# Designing a nanobody against an NTF2-family protein, one design at a time

The target is a nuclear transport factor 2 family protein from Cyanophyceae; the sequence shown may be only one domain of it.

Target sequence: MVPKDMLEHTTVSIEGVDNATVIRYMDDMNANDFDALIELFAPDGAMHPPFQKPIVGKEAILQFLQEDCKNLKVVPESGVEEPAEEGFEQFRVKGKVYSPWLNAWVNVAWRFSLNLEGKISLVAIEVIASPKELLKFVS

Starting nanobody sequence: EVQLVESGGGVVQPGGSLRLSCVASRIISLLNLMAWYRQTPGNQRDWLATIIGDELTVYADSVKGRFTVSRDNAKNTVYLQMNSLRPEDTALYYCRDIVRNYWGQGTLVTVSS

A model of the two together, with the target as the first chain:
Amino acid sequence: MVPKDMLEHTTVSIEGVDNATVIRYMDDMNANDFDALIELFAPDGAMHPPFQKPIVGKEAILQFLQEDCKNLKVVPESGVEEPAEEGFEQFRVKGKVYSPWLNAWVNVAWRFSLNLEGKISLVAIEVIASPKELLKFVS
Amino acid sequence: EVQLVESGGGVVQPGGSLRLSCVASRIISLLNLMAWYRQTPGNQRDWLATIIGDELTVYADSVKGRFTVSRDNAKNTVYLQMNSLRPEDTALYYCRDIVRNYWGQGTLVTVSS
């Protein structure tokens, strides 16, 4: 049997979170493997990027990934499991994203809500920035 | 490529109002950081306001309380509502897609008695 590490390009490590779905989300995003990434979502799952309405459903999310997430780099650093409603797991992960559009690293937090099958019901992304930092990005 | 076309400029008396429009050549809902600037002759463009996604707006101190930015994704349009206009608001007004750095041609606003 070929060891898993010999078959993969990269595997992120997140202090405090070892959930397979969360790790695969980060790895697939970095690989730009959006076909693999979308399979981590529940059929009615949603992605909530910063400052816009949630994107609901795998077809819409895949289109968003292909159009807006190409060549992003994600560097998750640490996270925690959060209290969640019965039948869900919730994780909050902090780290950085490189945006080729902004030519800049941006501090972010991801909040993942996973269903009983381990599929993403929601991933919400928040920009973590001071008022001065935010103003630089938007002005 | 995105093309942005401003309209709604004109001549108005002090204290009056105008609404500027910025129509995009592509679906505007994909343009997350849309902003308004203005420029007077011999000066750099001054940032006025930004709408971030659908929900968050940020304003320069000089226009806060008088100007409102909004968007209508169904019409591919971003708006700048300008109230309580003053002679110093006379300028060429531009919209911009911040992320992709596309600018409109500008629309002229003149505030004079």

Every structure here, and every gain, loss or tie, is a computed estimate, not a laboratory measurement.

## 1. Isoleucine 28, asparagine 32 and isoleucine 98

The first design makes three replacements in the starting nanobody, numbered straight along the chain: isoleucine 28 to threonine and asparagine 32 to proline in CDR1, and isoleucine 98 to valine in CDR3. Ile28 has no lasting contact with the target, Asn32 only grazes the target's Gln52, and Ile98 rests against its Val138.

In the triple variant, recognition of the target is predicted to be poorer than in the running best, which is still the starting design. The model offers no reliable pose, so the new contacts cannot be read, and the old ones don't explain the result.

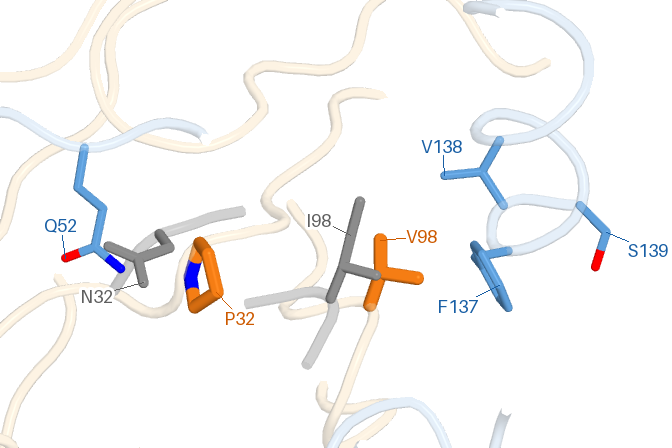
Close-up of isoleucine 98 to valine and asparagine 32 to proline near target residues Gln52, Phe137, Val138 and Ser139, with old side chains gray, new ones orange and the target blue. These views use one predicted model apiece and draw its polar contacts as dashes; some don't hold up in repeat predictions, and the text doesn't count them.

## 2. Leucine 30, leucine 33 and isoleucine 98

Here leucine 30 becomes methionine and leucine 33 becomes tyrosine, both in CDR1, and isoleucine 98 again becomes valine. Leu30 lightly brushes the target's Glu67 and Asp68, while Leu33 and Ile98 both pack against Val138.

For the binder in complex with the target, this combination is predicted to be an affinity-reducing change. The new contacts are not resolved with any confidence. Tyrosine's polar hydroxyl may suit the greasy surroundings of Val138 poorly, but the edits came together.

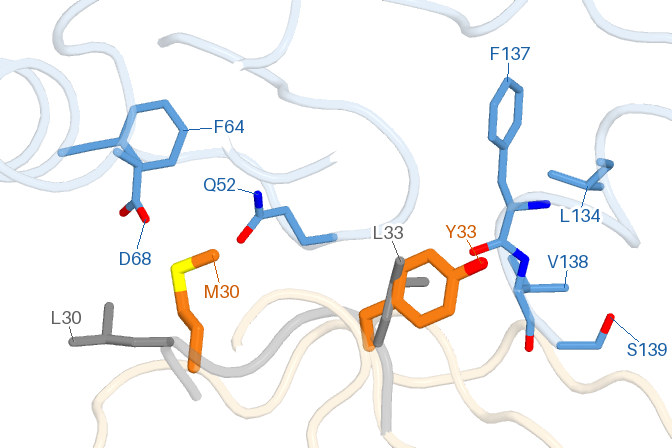
Close-up of leucine 33 to tyrosine and leucine 30 to methionine, laid onto the earlier design's pose, near target residues Gln52, Phe64, Asp68, Leu134, Phe137, Val138 and Ser139.

## 3. Leucine 33, isoleucine 52 and arginine 96

The replacements are leucine 33 to valine, isoleucine 52 to leucine in CDR2, and arginine 96 to tyrosine in CDR3. Leu33 covers the target's Val138, Ile52 packs against both Phe51 and Val138, and Arg96 skims Ser139.

Engineered into the running best, the triple mutation is predicted to loosen binding to the target. No trustworthy pose shows what the new side chains touch. One possible cost is valine's smaller size, which would cover less of Val138.

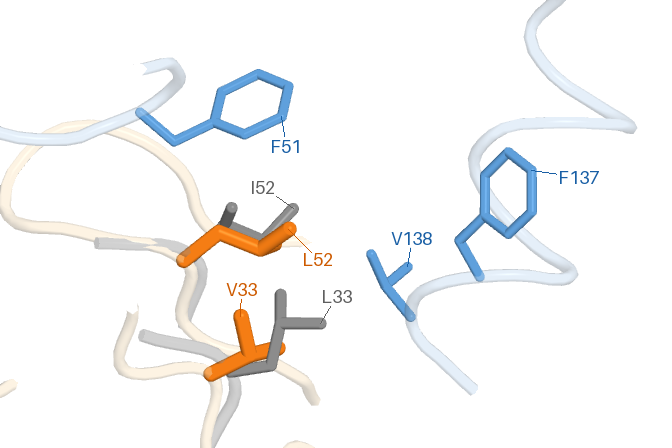
Close-up of isoleucine 52 to leucine and leucine 33 to valine, laid onto the earlier design's pose, near target residues Phe51, Phe137 and Val138.

## 4. Threonine 50, isoleucine 52 and arginine 96

This design takes threonine 50 to isoleucine and isoleucine 52 to glutamine, both in CDR2, plus arginine 96 to tryptophan. Thr50 packs on the target's Val138 and hydrogen-bonds to its backbone; Ile52 sits on Phe51 and Val138; Arg96 has only a light touch on Ser139.

Think of this trio as a predicted downgrade to binding. The modelled pose is too uncertain to list new contacts. Glutamine's polar amide is probably a poor substitute for isoleucine against two greasy residues.

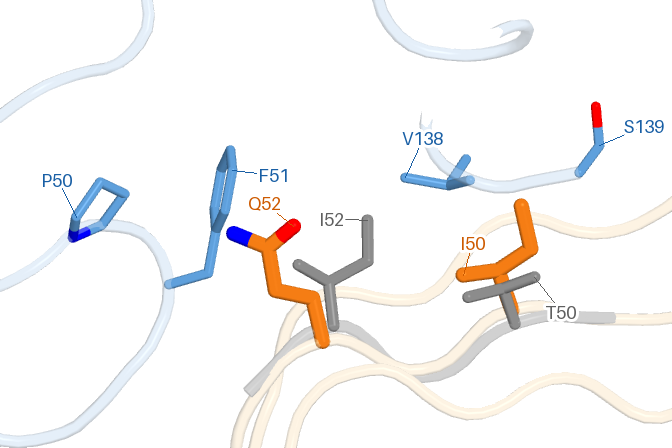
Close-up of isoleucine 52 to glutamine and threonine 50 to isoleucine, laid onto the earlier design's pose, near target residues Pro50, Phe51, Val138 and Ser139.

## 5. Isoleucine 52 and isoleucine 98

Consider isoleucine 52 to valine together with isoleucine 98 to leucine. Ile52 spans the target's Phe51 and Val138, and Ile98 also packs on Val138.

Relative to the running best, the affinity of this binder for the target is predicted to be lowered. Its new contacts remain unclear. Both replacements stay greasy, so polarity is not the issue; valine 52, being smaller, may simply cover less.

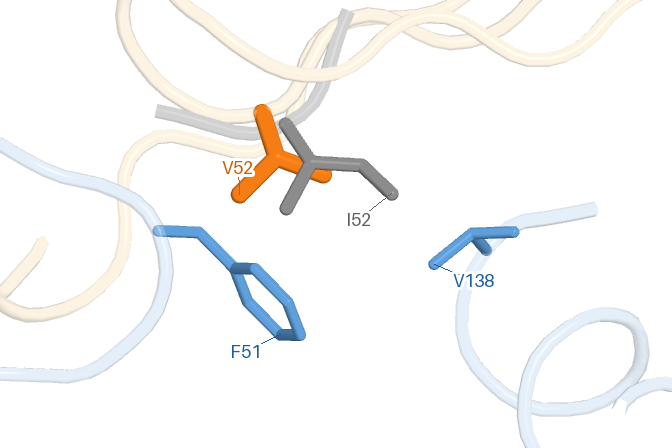
Close-up of isoleucine 52 to valine, laid onto the earlier design's pose, near target residues Phe51 and Val138.

## 6. Threonine 50, isoleucine 52 and glycine 53

Three neighbors in CDR2 change: threonine 50 to leucine, isoleucine 52 to glutamate and glycine 53 to methionine. Thr50 packs on and hydrogen-bonds to the target's Val138, Ile52 packs on Phe51 and Val138, and Gly53 grazes Phe51 and Gln52.

With these replacements, this binder is predicted to grip the target worse. Again, the model does not settle on a pose. A likely contributor is glutamate, whose negative charge has little to gain beside Phe51 and Val138.

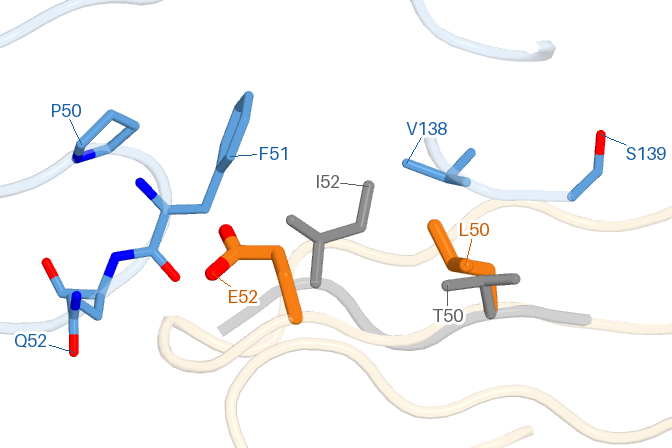
Close-up of threonine 50 to leucine and isoleucine 52 to glutamate, laid onto the earlier design's pose, near target residues Pro50, Phe51, Gln52, Val138 and Ser139.

## 7. Asparagine 32 and glycine 53

Asparagine 32 becomes threonine and glycine 53 becomes leucine. Both old residues touch the target only lightly: Asn32 at Gln52, Gly53 at Phe51 and Gln52.

In the double variant, recognition of the target is predicted to be poorer than in the running best. There is no dependable view of the new contacts, and such slight old ones don't explain the drop.

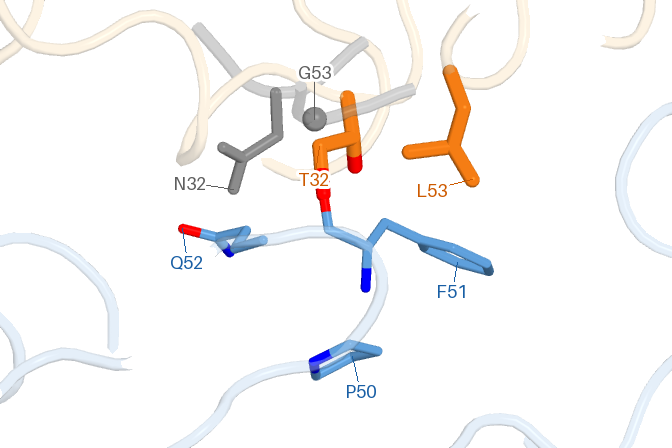
Close-up of asparagine 32 to threonine and glycine 53 to leucine near target residues Pro50, Phe51 and Gln52.

## 8. Asparagine 32, valine 99 and tyrosine 102

The replacements are asparagine 32 to proline in CDR1, and valine 99 to methionine and tyrosine 102 to isoleucine in CDR3. Asn32 grazes the target's Gln52, Val99 packs on Trp101, and Tyr102 has no lasting contact.

For the binder in complex with the target, this trio is predicted to be an affinity-enhancing change, and all three edits carry forward. Pro32 now packs on Phe51 and Gln52, and the binder's Ile28 settles on Gln63. Met99 only skims Trp101, Arg100 no longer packs there, and Ile102 still makes no steady contact. Nonpolar proline beside Phe51 may help, though no variant isolates it.

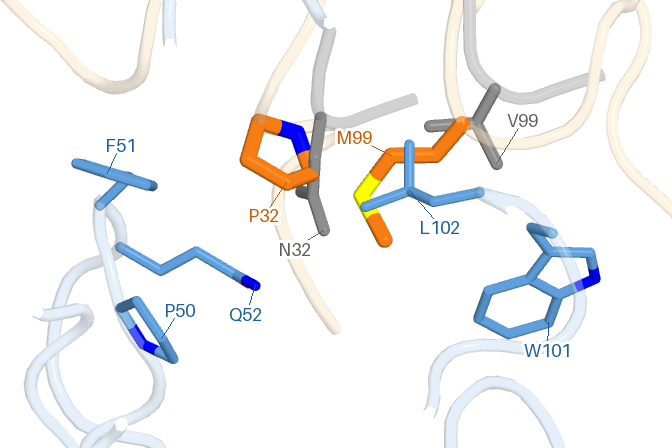
Close-up of asparagine 32 to proline and valine 99 to methionine near target residues Pro50, Phe51, Gln52, Trp101 and Leu102.

## 9. Isoleucine 52, aspartate 54 and arginine 100

This design combines isoleucine 52 to asparagine and aspartate 54 to glutamate in CDR2 with arginine 100 to alanine in CDR3. Ile52 packs on the target's Phe51 and Val138, Asp54 has no steady contact in the running best, and Arg100 forms a salt bridge with Asp68.

Engineered into the running best, the triple mutation is predicted to loosen binding to the target by a large margin. The new arrangement cannot be modelled with confidence. Alanine has no charge to offer Asp68, a plausible part of the loss.

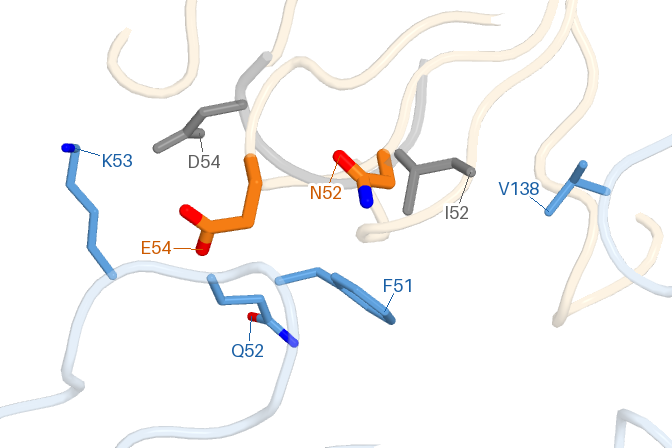
Close-up of isoleucine 52 to asparagine and aspartate 54 to glutamate, laid onto the earlier design's pose, near target residues Phe51, Gln52, Lys53 and Val138.

## 10. Leucine 30 and isoleucine 98

Leucine 30 becomes arginine and isoleucine 98 becomes threonine. Leu30 now packs on the target's Gln52, and Ile98 on Val138.

Think of this pair as a predicted neutral edit for binding; the running best stays as it was. Arg30 forms a salt bridge with Glu67, and Arg100 packs on Trp101 again. Against that, Thr98 merely brushes Leu102 and Phe137, and Ile28 leaves Gln63. The new charge pairing may be offset by the weaker greasy contact at position 98.

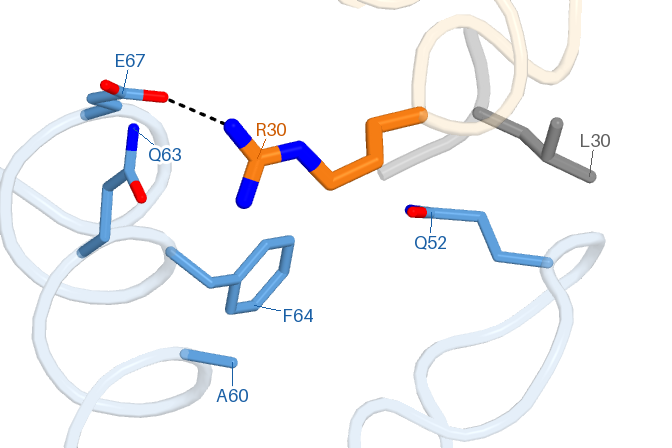
Close-up of leucine 30 to arginine near target residues Gln52, Ala60, Gln63, Phe64 and Glu67.

## 11. Glycine 53, aspartate 54 and arginine 100

Consider glycine 53 to proline, aspartate 54 to proline and arginine 100 to phenylalanine. Gly53 skims the target's Phe51, Asp54 has no steady contact, and Arg100 holds its salt bridge with Asp68.

Relative to the running best, the affinity of this binder for the target is predicted to be far lower. No convincing pose emerges. Phenylalanine is large but uncharged, so it cannot replace the salt bridge, which probably matters here.

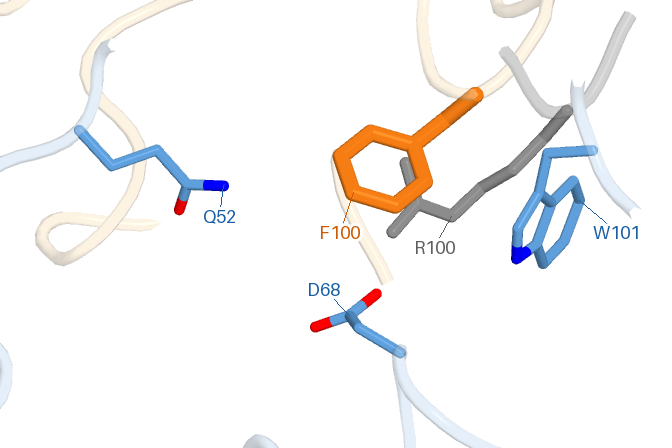
Close-up of arginine 100 to phenylalanine near target residues Gln52, Asp68 and Trp101.

## 12. Isoleucine 52, arginine 96 and arginine 100

The replacements are isoleucine 52 to leucine, arginine 96 to tyrosine and arginine 100 to aspartate. Ile52 packs on the target's Phe51 and Val138, Arg96 lightly touches Ser139, and Arg100 pairs with Asp68.

With these three, this binder is predicted to grip the target much worse. The model leaves the new contacts undefined. Aspartate 100 would put a negative charge where a positive one met Asp68, so repulsion is a reasonable suspect.

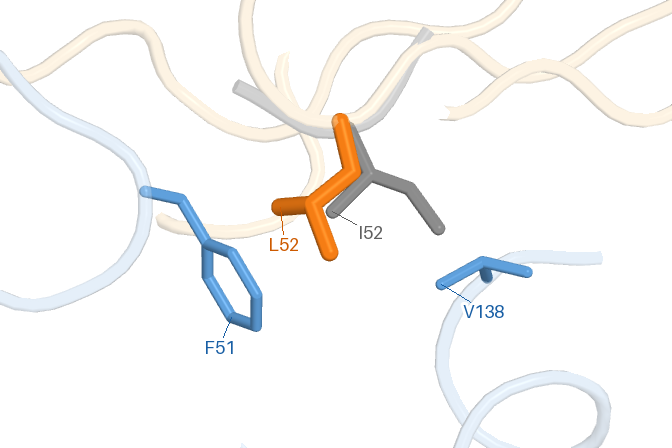
Close-up of isoleucine 52 to leucine, laid onto the earlier design's pose, near target residues Phe51 and Val138.

## 13. Serine 29, proline 32 and aspartate 54

Serine 29 becomes phenylalanine, proline 32 returns to asparagine, and aspartate 54 becomes glutamate. Ser29, in CDR1, packs on the target's Phe64; Pro32 covers Phe51 and Gln52; Asp54 has no steady contact.

In this variant, recognition of the target is predicted to be far poorer than in the running best. The pose is too doubtful to interpret. Restoring polar asparagine may forfeit the contact with Phe51, but that alone need not account for so large a drop.

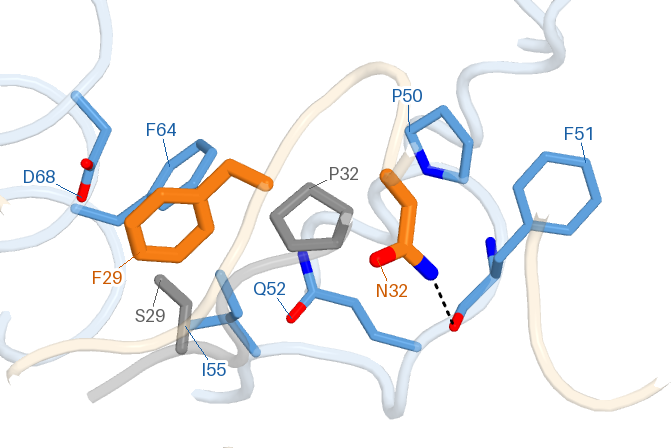
Close-up of proline 32 to asparagine and serine 29 to phenylalanine near target residues Pro50, Phe51, Gln52, Ile55, Phe64 and Asp68.

## 14. Serine 29, leucine 30 and leucine 33

Three CDR1 replacements come together: serine 29 to phenylalanine, leucine 30 to glycine and leucine 33 to tryptophan. The old residues pack on the target's Phe64, Gln52 and Val138, respectively.

For the binder in complex with the target, this set is predicted to be an affinity-enhancing change, and all three edits carry forward. Phe29 reaches Ile55, Gln63 and Phe64; Trp33 covers Leu134, Phe137 and Val138; Gly30 has no steady contact. The framework residues Tyr37 and Trp47 also gain contact with Val138, while Thr50 gives up its hydrogen bond there and Ile52 its packing. The two large aromatic side chains likely bury more greasy surface.

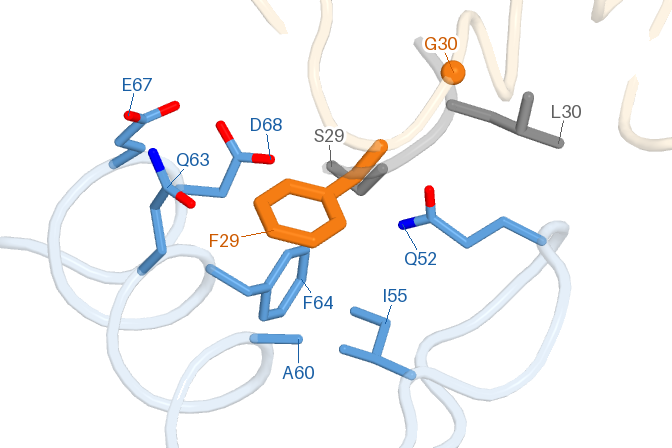
Close-up of serine 29 to phenylalanine and leucine 30 to glycine near target residues Gln52, Ile55, Ala60, Gln63, Phe64, Glu67 and Asp68.

## 15. Phenylalanine 29, arginine 96 and isoleucine 98

This design takes phenylalanine 29 to isoleucine, arginine 96 to tyrosine and isoleucine 98 to proline. Phe29 packs on the target's Ile55, Gln63 and Phe64, Arg96 grazes Phe137 and Val138, and Ile98 packs on those same two residues.

Engineered into the running best, the triple mutation is predicted to loosen binding to the target severely. What the new residues touch is unresolved. Isoleucine 29 is smaller and lacks an aromatic ring, so it may fill that site less well.

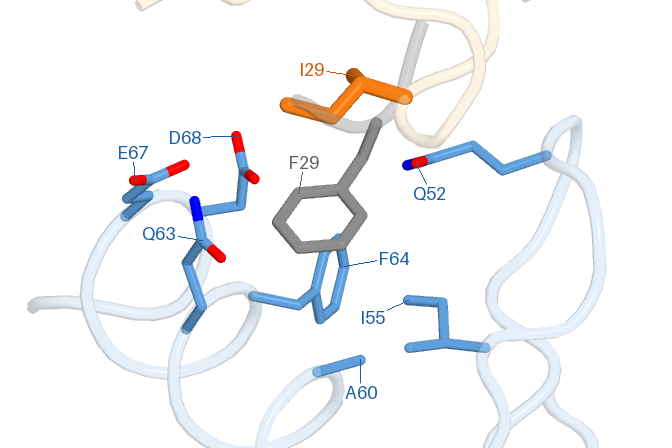
Close-up of phenylalanine 29 to isoleucine near target residues Gln52, Ile55, Ala60, Gln63, Phe64, Glu67 and Asp68.

## 16. Valine 58 and isoleucine 98

Valine 58, in CDR2, becomes phenylalanine, and isoleucine 98 becomes valine. Val58 packs on the target's Leu135, and Ile98 on Phe137 and Val138.

Think of this pair as a predicted upgrade to binding; both edits carry forward. Phe58 keeps Leu135 and adds Pro131, while Val98 keeps only Val138. The larger ring at position 58 plausibly outweighs the trimmed contact at 98, though the two were not tested apart.

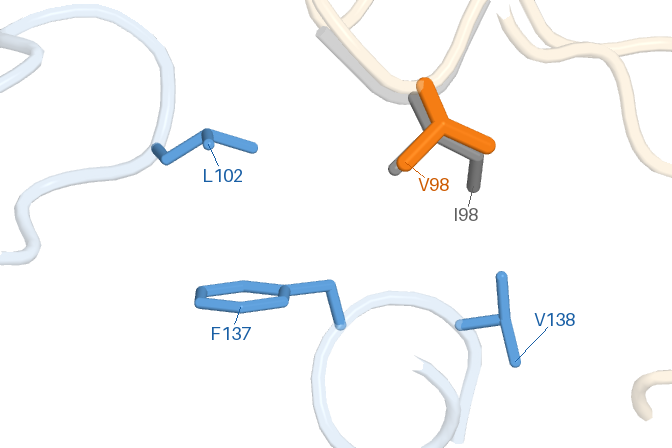
Close-up of isoleucine 98 to valine near target residues Leu102, Phe137 and Val138.

## 17. Glycine 30, valine 98 and arginine 100

Consider glycine 30 to isoleucine, valine 98 to alanine and arginine 100 to phenylalanine. Gly30 brushes the target's Gln52, Val98 packs on Val138, and Arg100 both pairs with Asp68 and packs on Trp101.

Relative to the running best, the affinity of this binder for the target is predicted to be far lower. The model gives no firm account of the new contacts. Losing arginine's positive charge opposite Asp68 is a likely contributor.

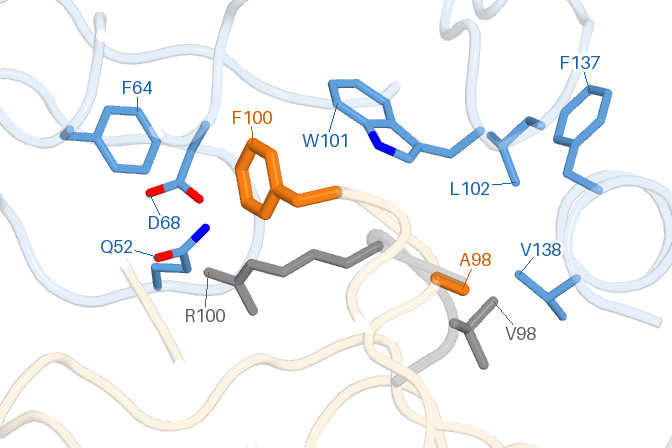
Close-up of arginine 100 to phenylalanine and valine 98 to alanine near target residues Gln52, Phe64, Asp68, Trp101, Leu102, Phe137 and Val138.

## The overall best

The design from section 16 finishes as the overall best. It is predicted to bind far better than the starting nanobody, though confidence in its modelled interface is only moderate.

Final nanobody sequence: EVQLVESGGGVVQPGGSLRLSCVASRIIFGLPWMAWYRQTPGNQRDWLATIIGDELTFYADSVKGRFTVSRDNAKNTVYLQMNSLRPEDTALYYCRDVMRNIWGQGTLVTVSS

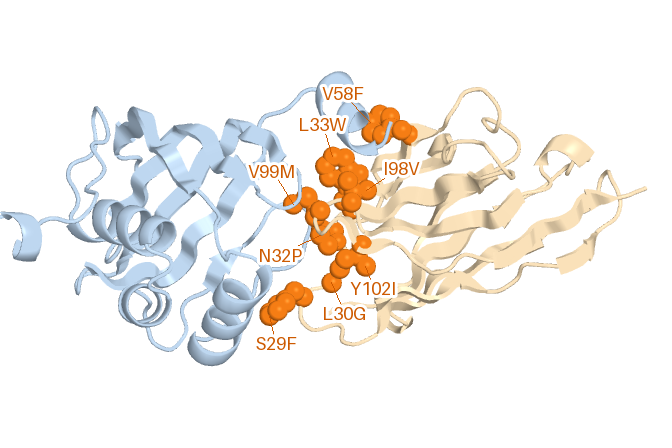
The whole final complex, with the target pale blue, the binder pale orange and the side chains that differ from the start shown as orange spheres.

## What this target wants from a binder

The predictions favor a broad greasy contact anchored by one charge pair. In CDR1, they favor large aromatics at positions 29 and 33, facing the target's Ile55 and Phe64 and its Leu134, Phe137 and Val138. Phenylalanine 29 also appears in a losing combination, so its benefit may depend on its partners. Proline 32 suits Phe51 and Gln52 in the final design, but it too failed in other company.

In CDR2, isoleucine 52 is worth keeping: every design that replaced it, whether with a polar, charged or greasy residue, fared worse, though always alongside other edits. Phenylalanine 58 looks favorable against Pro131 and Leu135.

In CDR3, arginine 100 deserves the most protection. Alanine, aspartate and phenylalanine there all coincided with large predicted losses, which fits a need for positive charge opposite Asp68. Arginine 96, which hydrogen-bonds to the backbone of Phe137 in the final model, also never appeared to advantage when replaced. Position 98 is subtler: valine appears in both losing and winning sets, so a modest greasy side chain seems acceptable, with its value depending on context.

The predictions advise against removing or reversing the charge at 100, placing polar or charged groups at 52, and filling glycine 53 with a bulkier residue. Because nearly all of these edits traveled in groups, single replacements would be the natural next test.